# Editing a nanobody against the HicA toxin

The target is the HicA toxin of *Nitratiruptor*: MGLHKLQKKLEKIFSHPIPANLDWRGVENLLKHLGFTVEYTKKNHIKVIDKEGKELLLIVHNHEINSKEEITKLKHFLQEHGITDQIKL

The starting nanobody, numbered sequentially along its chain: QVQLVESGGGSVQAGGSLRLSCAASGYTFPIKAYGWFRQAPGKEREGVAALTVLGGRTYYADSVKGRFTVSLDNAKNTVYLQMNSLKPEDTALYYCAAANALVTSGLPPSLYDYWGQGTQVTVSA

Predicted starting complex, target first:
Amino acid sequence: MGLHKLQKKLEKIFSHPIPANLDWRGVENLLKHLGFTVEYTKKNHIKVIDKEGKELLLIVHNHEINSKEEITKLKHFLQEHGITDQIKL
Amino acid sequence: QVQLVESGGGSVQAGGSLRLSCAASGYTFPIKAYGWFRQAPGKEREGVAALTVLGGRTYYADSVKGRFTVSLDNAKNTVYLQMNSLKPEDTALYYCAAANALVTSGLPPSLYDYWGQGTQVTVSA
Repeated sequence: MGLHKLQKKLEKIFSHPIPANLDWRGVENLLKHLGFTVEYTKKNHIKVIDKEGKELLLIVHNHEINSKEEITKLKHFLQEHGITDQIKL
Repeated sequence: QVQLVESGGGSVQAGGSLRLSCAASGYTFPIKAYGWFRQAPGKEREGVAALTVLGGRTYYADSVKGRFTVSLDNAKNTVYLQMNSLKPEDTALYYCAAANALVTSGLPPSLYDYWGQGTQVTVSA
């Protein structure tokens, strides 16, 4: 995925209002680009791990993150790492 | 291979200042964080200051807060450590380090993938 598409995904994660769903493949590509480890632990369960061992647990159905609550968790995890839609990838 | 080259070390009297530089080159993927570390004889290597490339967050050891400032010239891929109000306790070999992943604490050495050879800082009473 090119940097332009990654940037658009980052902007969508931080959009207002918070999106109701996000395509998981685009989010996964963004997370891997940022240097996170992504593990598939069991059906529909994703673990995102930083180098310090901090984890984000996400639920993905039909290749999407399908709730504002899960997307808010993702947004806050990125913010903890200094990543917002103001960052140019 | 990533190369990190420190410079700017030397000898100063207590209360003096030095500015260390670290030039990064040879990387095939974006560096996400830089750290400055130091090791004095008989002591373990300790994190001094760190900076994230995206977002520009900084981290400092308590012993250097208010005296040291880390900064980055991203266009030159050069990270700096401005060291003011130097004390004899700051005497150490100072290392630049880089990580290819994001960090939230910045100071543990285990977070860093690439290391320079170090530059000596000596602070006399």

All structures and binding effects described here are computed predictions, not measurements.

## Ser110→Ile

The first candidate carries Ser110→Ile in the binder's CDR3, and the modelled interface deteriorates. The serine only grazes the target's Lys51, and with a branched, nonpolar isoleucine there the binder cannot be placed reliably. So slight a contact does not explain the loss. The starting sequence remains the working design.

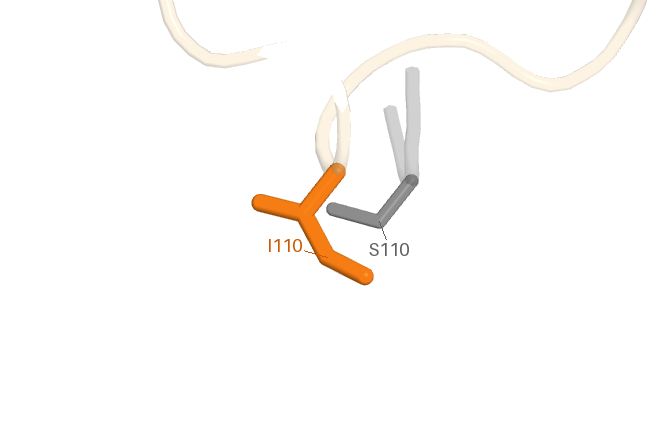
Ser110→Ile, with the old side chain in gray and the new in orange; target residues, blue in the close-ups, are too distant to appear here. These views use one predicted model apiece and draw its polar contacts as dashes; the text goes by what most predictions agree on, which may be fewer bonds.

## Leu102→Phe

Leu102→Phe, also in CDR3, is predicted to be harmful. The leucine nestles among the target's Leu34, Phe36, His81 and Ile83, a largely hydrophobic cluster. Phenylalanine is hydrophobic too, but the position of the binder becomes uncertain, suggesting that a rigid ring fits this space poorly. Leucine stays.

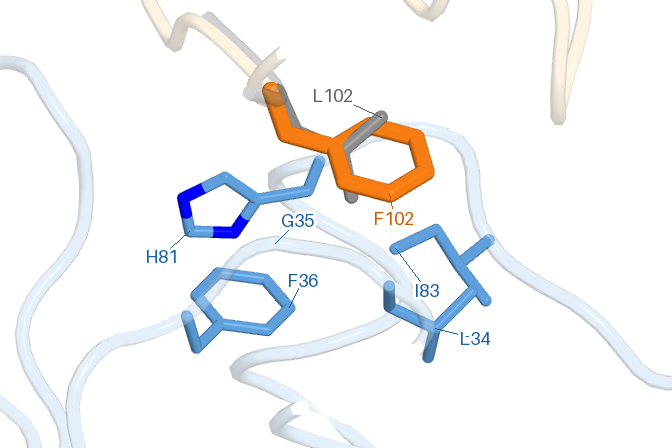
Leu102→Phe with target residues Leu34, Gly35, Phe36, His81 and Ile83.

## Asp113→Trp

With Asp113→Trp in CDR3, the candidate comes out behind in the prediction. The aspartate forms a salt bridge with the target's Lys51, which a bulky, uncharged tryptophan cannot reproduce. Losing that charge pair may be why no dependable binding mode emerges. The edit is dropped.

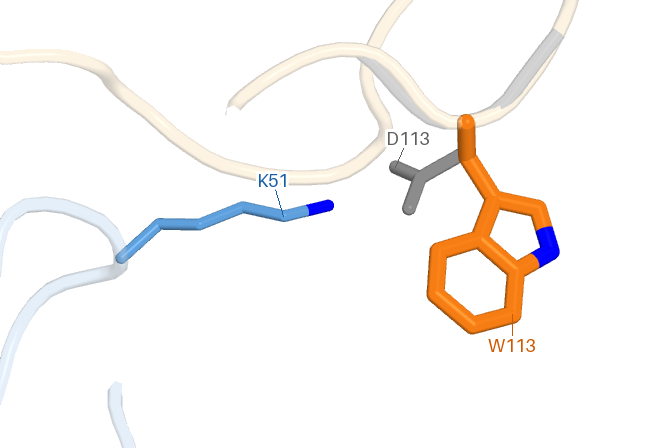
Asp113→Trp near the target's Lys51, with the variant laid onto the earlier design's pose.

## Lys32→Leu

In CDR1, Lys32→Leu gives a predicted gain. The lysine hydrogen-bonds to the backbone of the target's His33 and rests against Leu34, both in a helix. Leucine gives up the bond but keeps the nonpolar contact, probably suiting that surface better than a charged side chain does. Elsewhere, binder Ala101 meets the target's Gly35, while Leu111 loses a backbone hydrogen bond to the target's Lys51. This becomes the working design.

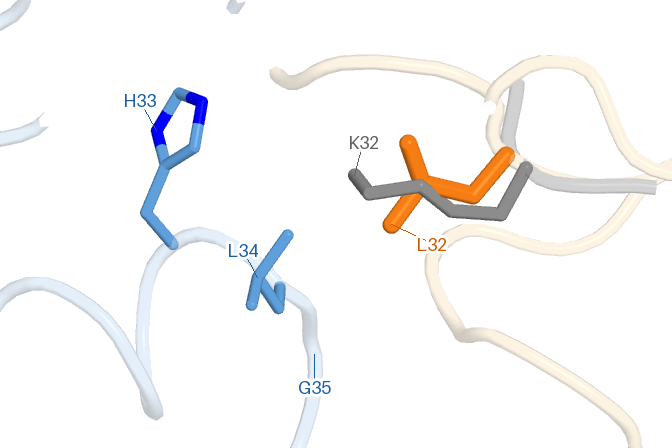
Lys32→Leu beside the target's His33, Leu34 and Gly35.

## Leu32→Phe and Leu102→Tyr

Pairing Leu32→Phe in CDR1 with Leu102→Tyr in CDR3 produces a large predicted loss. Both leucines touch the target's Leu34, and Leu102 also reaches the rest of the hydrophobic cluster. With aromatic rings in their place, the complex cannot be modelled convincingly. The earlier phenylalanine result casts suspicion on position 102, but the effects cannot be separated. Both leucines are retained.

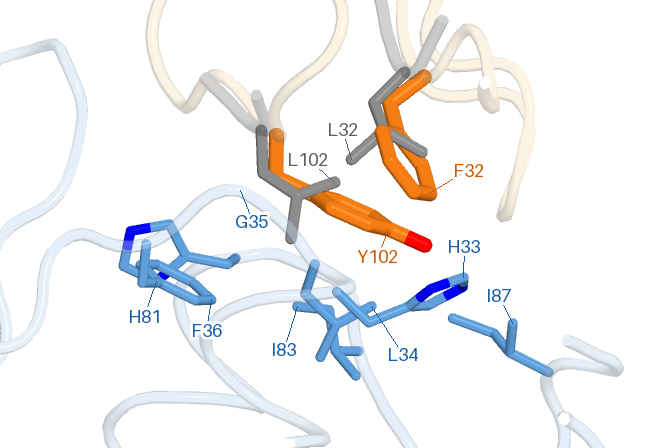
Leu32→Phe and Leu102→Tyr with target residues including Leu34, Phe36, His81 and Ile83.

## Ala101→Asn

The modelled interface deteriorates sharply with Ala101→Asn in CDR3. Alanine's methyl group lies against the target's Gly35 and Lys51, whereas the asparagine variant has no trustworthy placement. A larger, polar side chain may lack both room and hydrogen-bond partners here. Alanine stays.

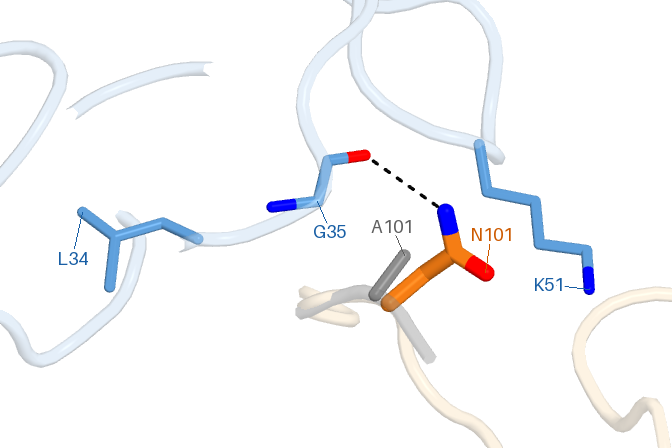
Ala101→Asn near the target's Leu34, Gly35 and Lys51.

## Val103→Leu

Val103→Leu in CDR3 is predicted to be harmless, with no clear benefit. Valine just brushes the target's Glu52, while the longer leucine reaches Lys51. However, binder Ala101 loses its contact with the target's Gly35, and Ser105 loses a hydrogen bond to the target's Glu52. These changes may cancel out, and the working design keeps valine.

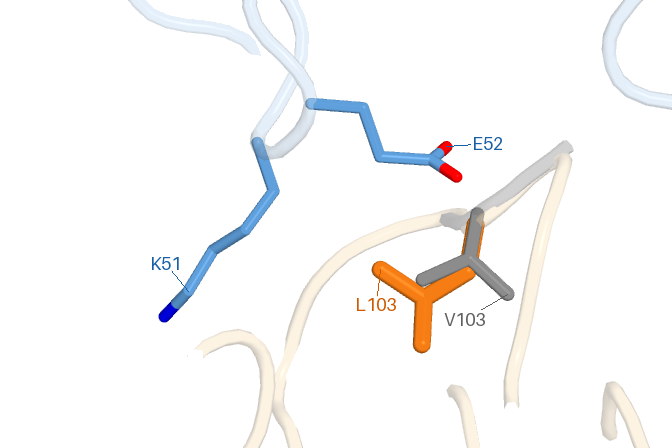
Val103→Leu beside the target's Lys51 and Glu52.

## Leu54→Trp

Leu54→Trp in CDR2 comes out behind in the prediction. Leucine sits against the target's loop residues Ile83 and Ile87, a natural match of aliphatic side chains. Tryptophan leaves the binding mode unresolved, perhaps because its broad ring system cannot settle into the same spot. It is not adopted.

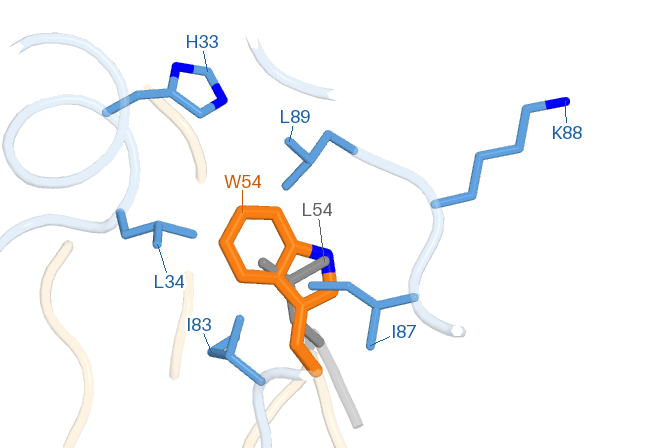
Leu54→Trp with target residues including Leu34, Ile83, Ile87 and Leu89.

## Gly55→Ser

The neighboring CDR2 edit Gly55→Ser is predicted to be helpful. Glycine, lacking a side chain, only skims the target's Gly82 and Ile87. Serine makes fuller contact with Gly82, plausibly filling a small gap, and it may also make the binder's loop less flexible. Ser55 joins the working design.

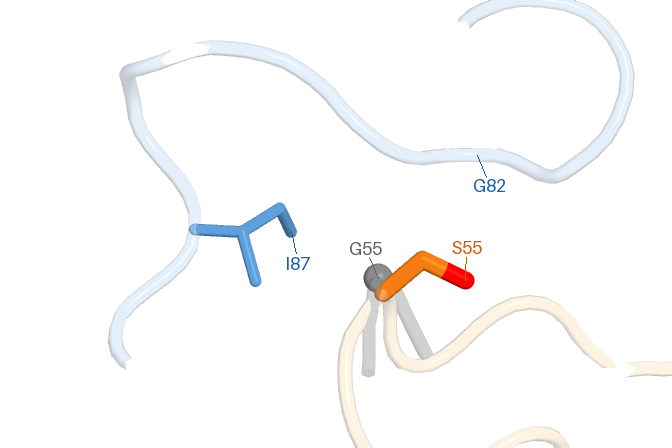
Gly55→Ser near the target's Gly82 and Ile87.

## Asn100→Arg

Asn100→Arg in CDR3 brings a predicted loss. Asparagine lies at the fringe of the interface near the target's Gly35, and arginine, though longer and positively charged, only grazes Leu34 and Gly35. These faint contacts offer no explanation. The working design is unchanged.

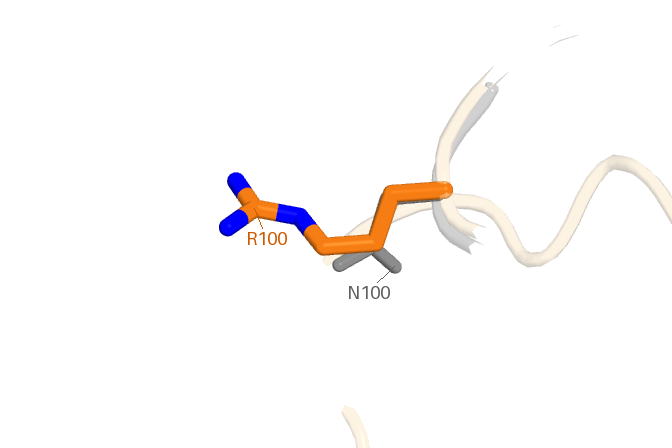
Asn100→Arg, with no target residue near enough to be drawn.

## Ala99→Val and Leu111→Ala

When CDR3 receives both Ala99→Val and Leu111→Ala, the modelled interface improves. Ala99 has no consistent contact, while valine lightly touches the target's Lys51. Shortening residue 111 removes its contact with Lys51 but preserves the one with Glu52.

Nearby, binder Gly106 gains a backbone hydrogen bond to the target's Glu52, Pro108 settles against that same glutamate, and Thr104 meets the target's Lys54. In CDR2, Arg57 loses its hydrogen bond to the backbone of the target's Glu80. CDR3 seems to seat better overall, though neither edit can be credited alone. Both are carried forward.

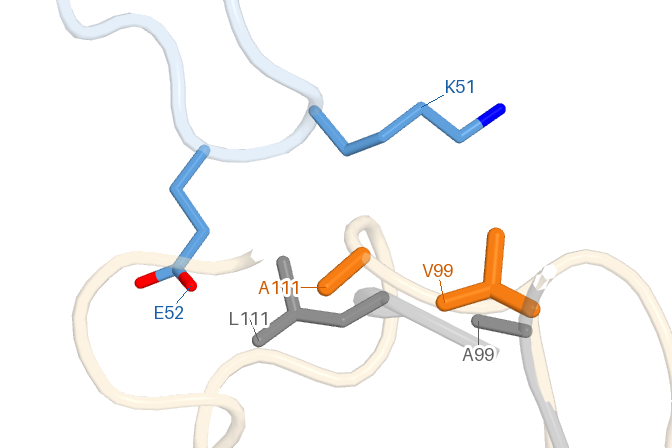
Ala99→Val and Leu111→Ala with the target's Lys51 and Glu52.

## Pro108→Ala and Asp113→Met

A candidate with Pro108→Ala and Asp113→Met, both in CDR3, falls far behind in the prediction. It removes the proline ring lying against the target's Glu52 and the charge that pairs with Lys51, and its placement becomes unreliable. A looser loop, the missing salt bridge or both could be responsible. Neither edit is kept.

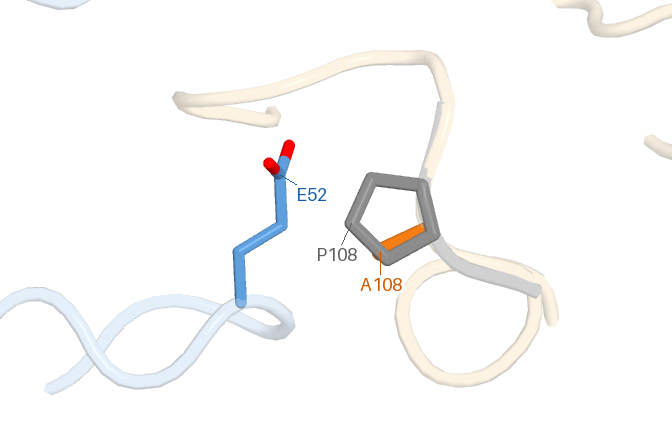
Pro108→Ala near the target's Glu52, with the variant laid onto the earlier design's pose.

## Leu54→Glu and Arg57→Lys

In CDR2, Leu54→Glu together with Arg57→Lys is predicted to be very harmful. In the working design, the leucine contacts the target's Ile87 and the arginine lies against Gly82; the candidate yields no credible arrangement. Putting a negative charge on a hydrophobic surface seems likelier to hurt than exchanging positive residues, although the pair cannot show this. Both are discarded.

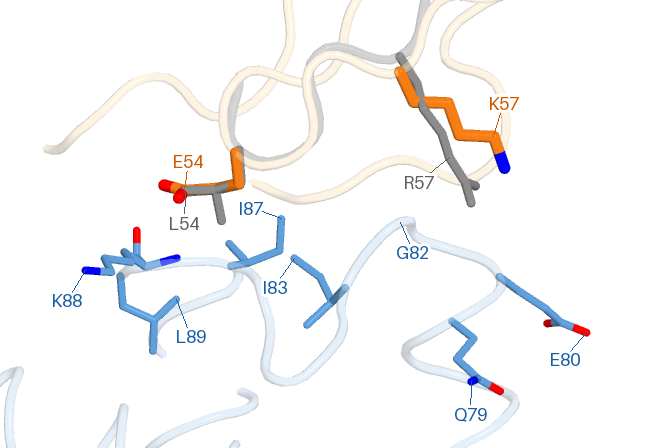
Leu54→Glu and Arg57→Lys with target residues including Glu80, Gly82, Ile83 and Ile87.

## Arg57→Val

On its own, Arg57→Val in CDR2 leaves the prediction essentially level. The short valine gives up arginine's contact with the target's Gly82 and makes no lasting contact of its own. Position 57 therefore appears to contribute little, which strengthens the suspicion about glutamate in the previous candidate. With nothing gained, arginine stays.

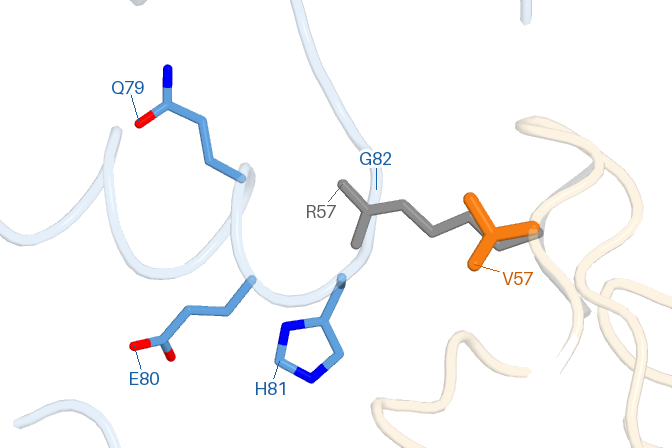
Arg57→Val near the target's Gln79, Glu80, His81 and Gly82.

## Leu54→Phe

Leu54→Phe in CDR2 results in a predicted loss. The ring extends leucine's contact with the target's Ile87 to include Ile83 and Leu89, but in CDR3, Thr104 loses touch with the target's Lys54. As with tryptophan, extra bulk may disturb how the binder sits, so more local contact need not mean a better interface. Leucine is retained.

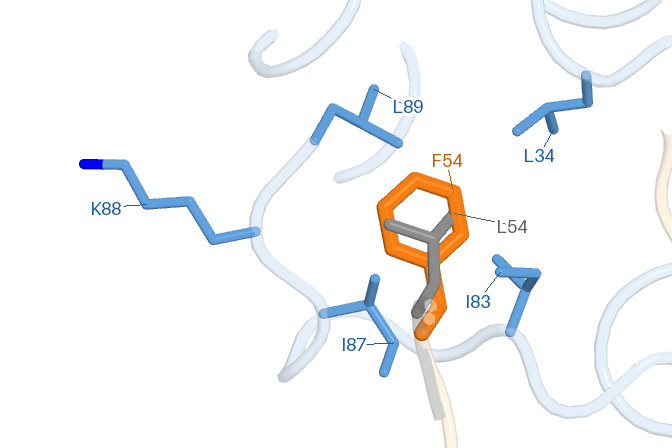
Leu54→Phe with the target's Leu34, Ile83, Ile87, Lys88 and Leu89.

## Asn100→Arg and Val103→Leu

Combining the CDR3 edits Asn100→Arg and Val103→Leu puts the candidate ahead in the prediction. Residue 100 remains marginal, near the target's Leu34 and Gly35. Valine only brushes the target's Glu52 and His81, whereas leucine lies against Lys51 and Glu52, whose side chains have nonpolar stretches. Binder Ala111 switches its contact from the target's Glu52 to Lys51.

Separately, the arginine was predicted to be harmful and the leucine neutral, but both were tested before positions 99 and 111 changed. The gain could reflect the pairing or the altered surroundings. Both enter the working design.

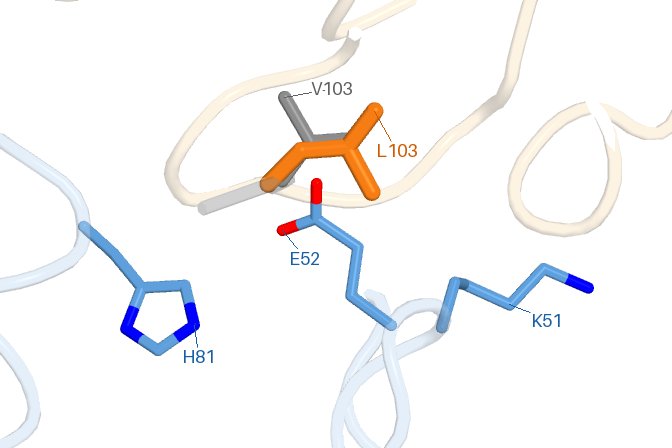
Val103→Leu with the target's Lys51, Glu52 and His81.

## Arg57→Gln and Thr104→Asn

With Arg57→Gln in CDR2 and Thr104→Asn in CDR3, the modelled interface deteriorates greatly. Threonine hydrogen-bonds to the target's Glu52 through both backbone and side chain, and touches Lys54, Glu80 and His81. Asparagine keeps none of this and merely grazes the target's Lys88. Gln57 loses arginine's contact with the target's Gly82, and binder Val99 separates from the target's Lys51. Since position 57 tolerated valine, the threonine edit is the likelier cause. Neither is adopted.

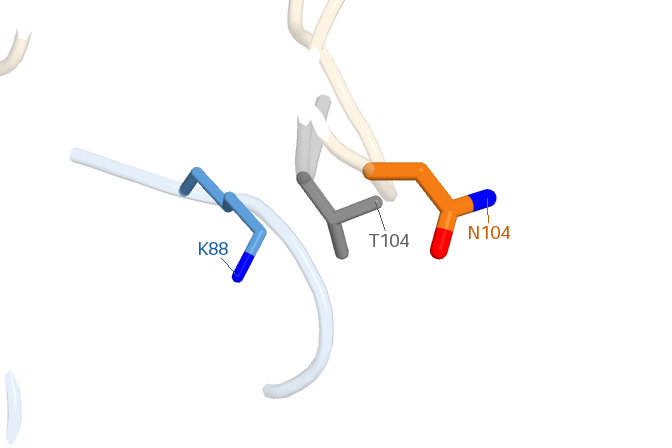
Thr104→Asn near the target's Lys88, with the old binder laid onto the new pose.

## The final design

The best design carries Lys32→Leu, Gly55→Ser, Ala99→Val, Asn100→Arg, Val103→Leu and Leu111→Ala. It comes out far ahead of the start in the prediction, with a confidently modelled interface.

Its sequence is: QVQLVESGGGSVQAGGSLRLSCAASGYTFPILAYGWFRQAPGKEREGVAALTVLSGRTYYADSVKGRFTVSLDNAKNTVYLQMNSLKPEDTALYYCAAVRALLTSGLPPSAYDYWGQGTQVTVSA

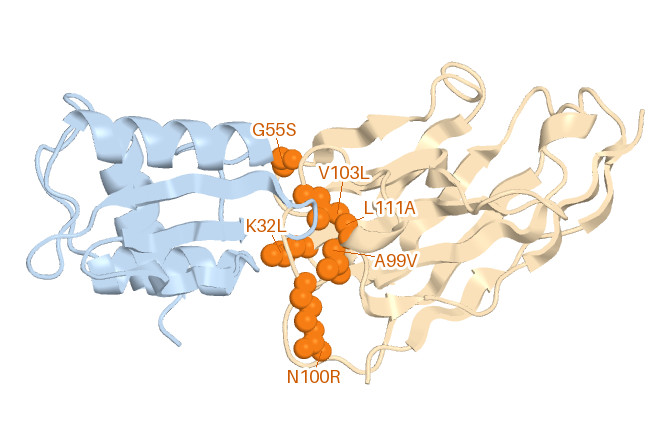
The whole final complex, with the target in pale blue, the binder in pale orange and side chains that differ from the start as orange spheres.

## What this target wants from a binder

The predictions favor medium-sized aliphatic side chains on the target's hydrophobic surface. Binder Leu102 occupies the cluster of Leu34, Phe36, His81 and Ile83, and its backbone hydrogen-bonds to that of Leu34. Binder Leu32 also covers the target's Leu34, and binder Leu54 covers its Ile87. Small residues suit the spots facing the target's glycines: Ala101 against Gly35 and Ser55 against Gly82.

At the target's Lys51–Glu52 loop, the models favor polar partners with nonpolar support. Binder Thr104, Ser105 and Gly106 hydrogen-bond to Glu52, while Asp113 supplies the negative charge for Lys51. Binder Val99, Leu103 and Ala111 rest against that lysine, though their benefit appears only in combinations. Position 57 seems more forgiving.

The predictions argue against aromatic rings at binder positions 54 and 102, asparagine at 101, isoleucine at 110 and removing the charge at 113. On the less direct evidence of paired edits, they also discourage a charge at 54 and replacing Thr104.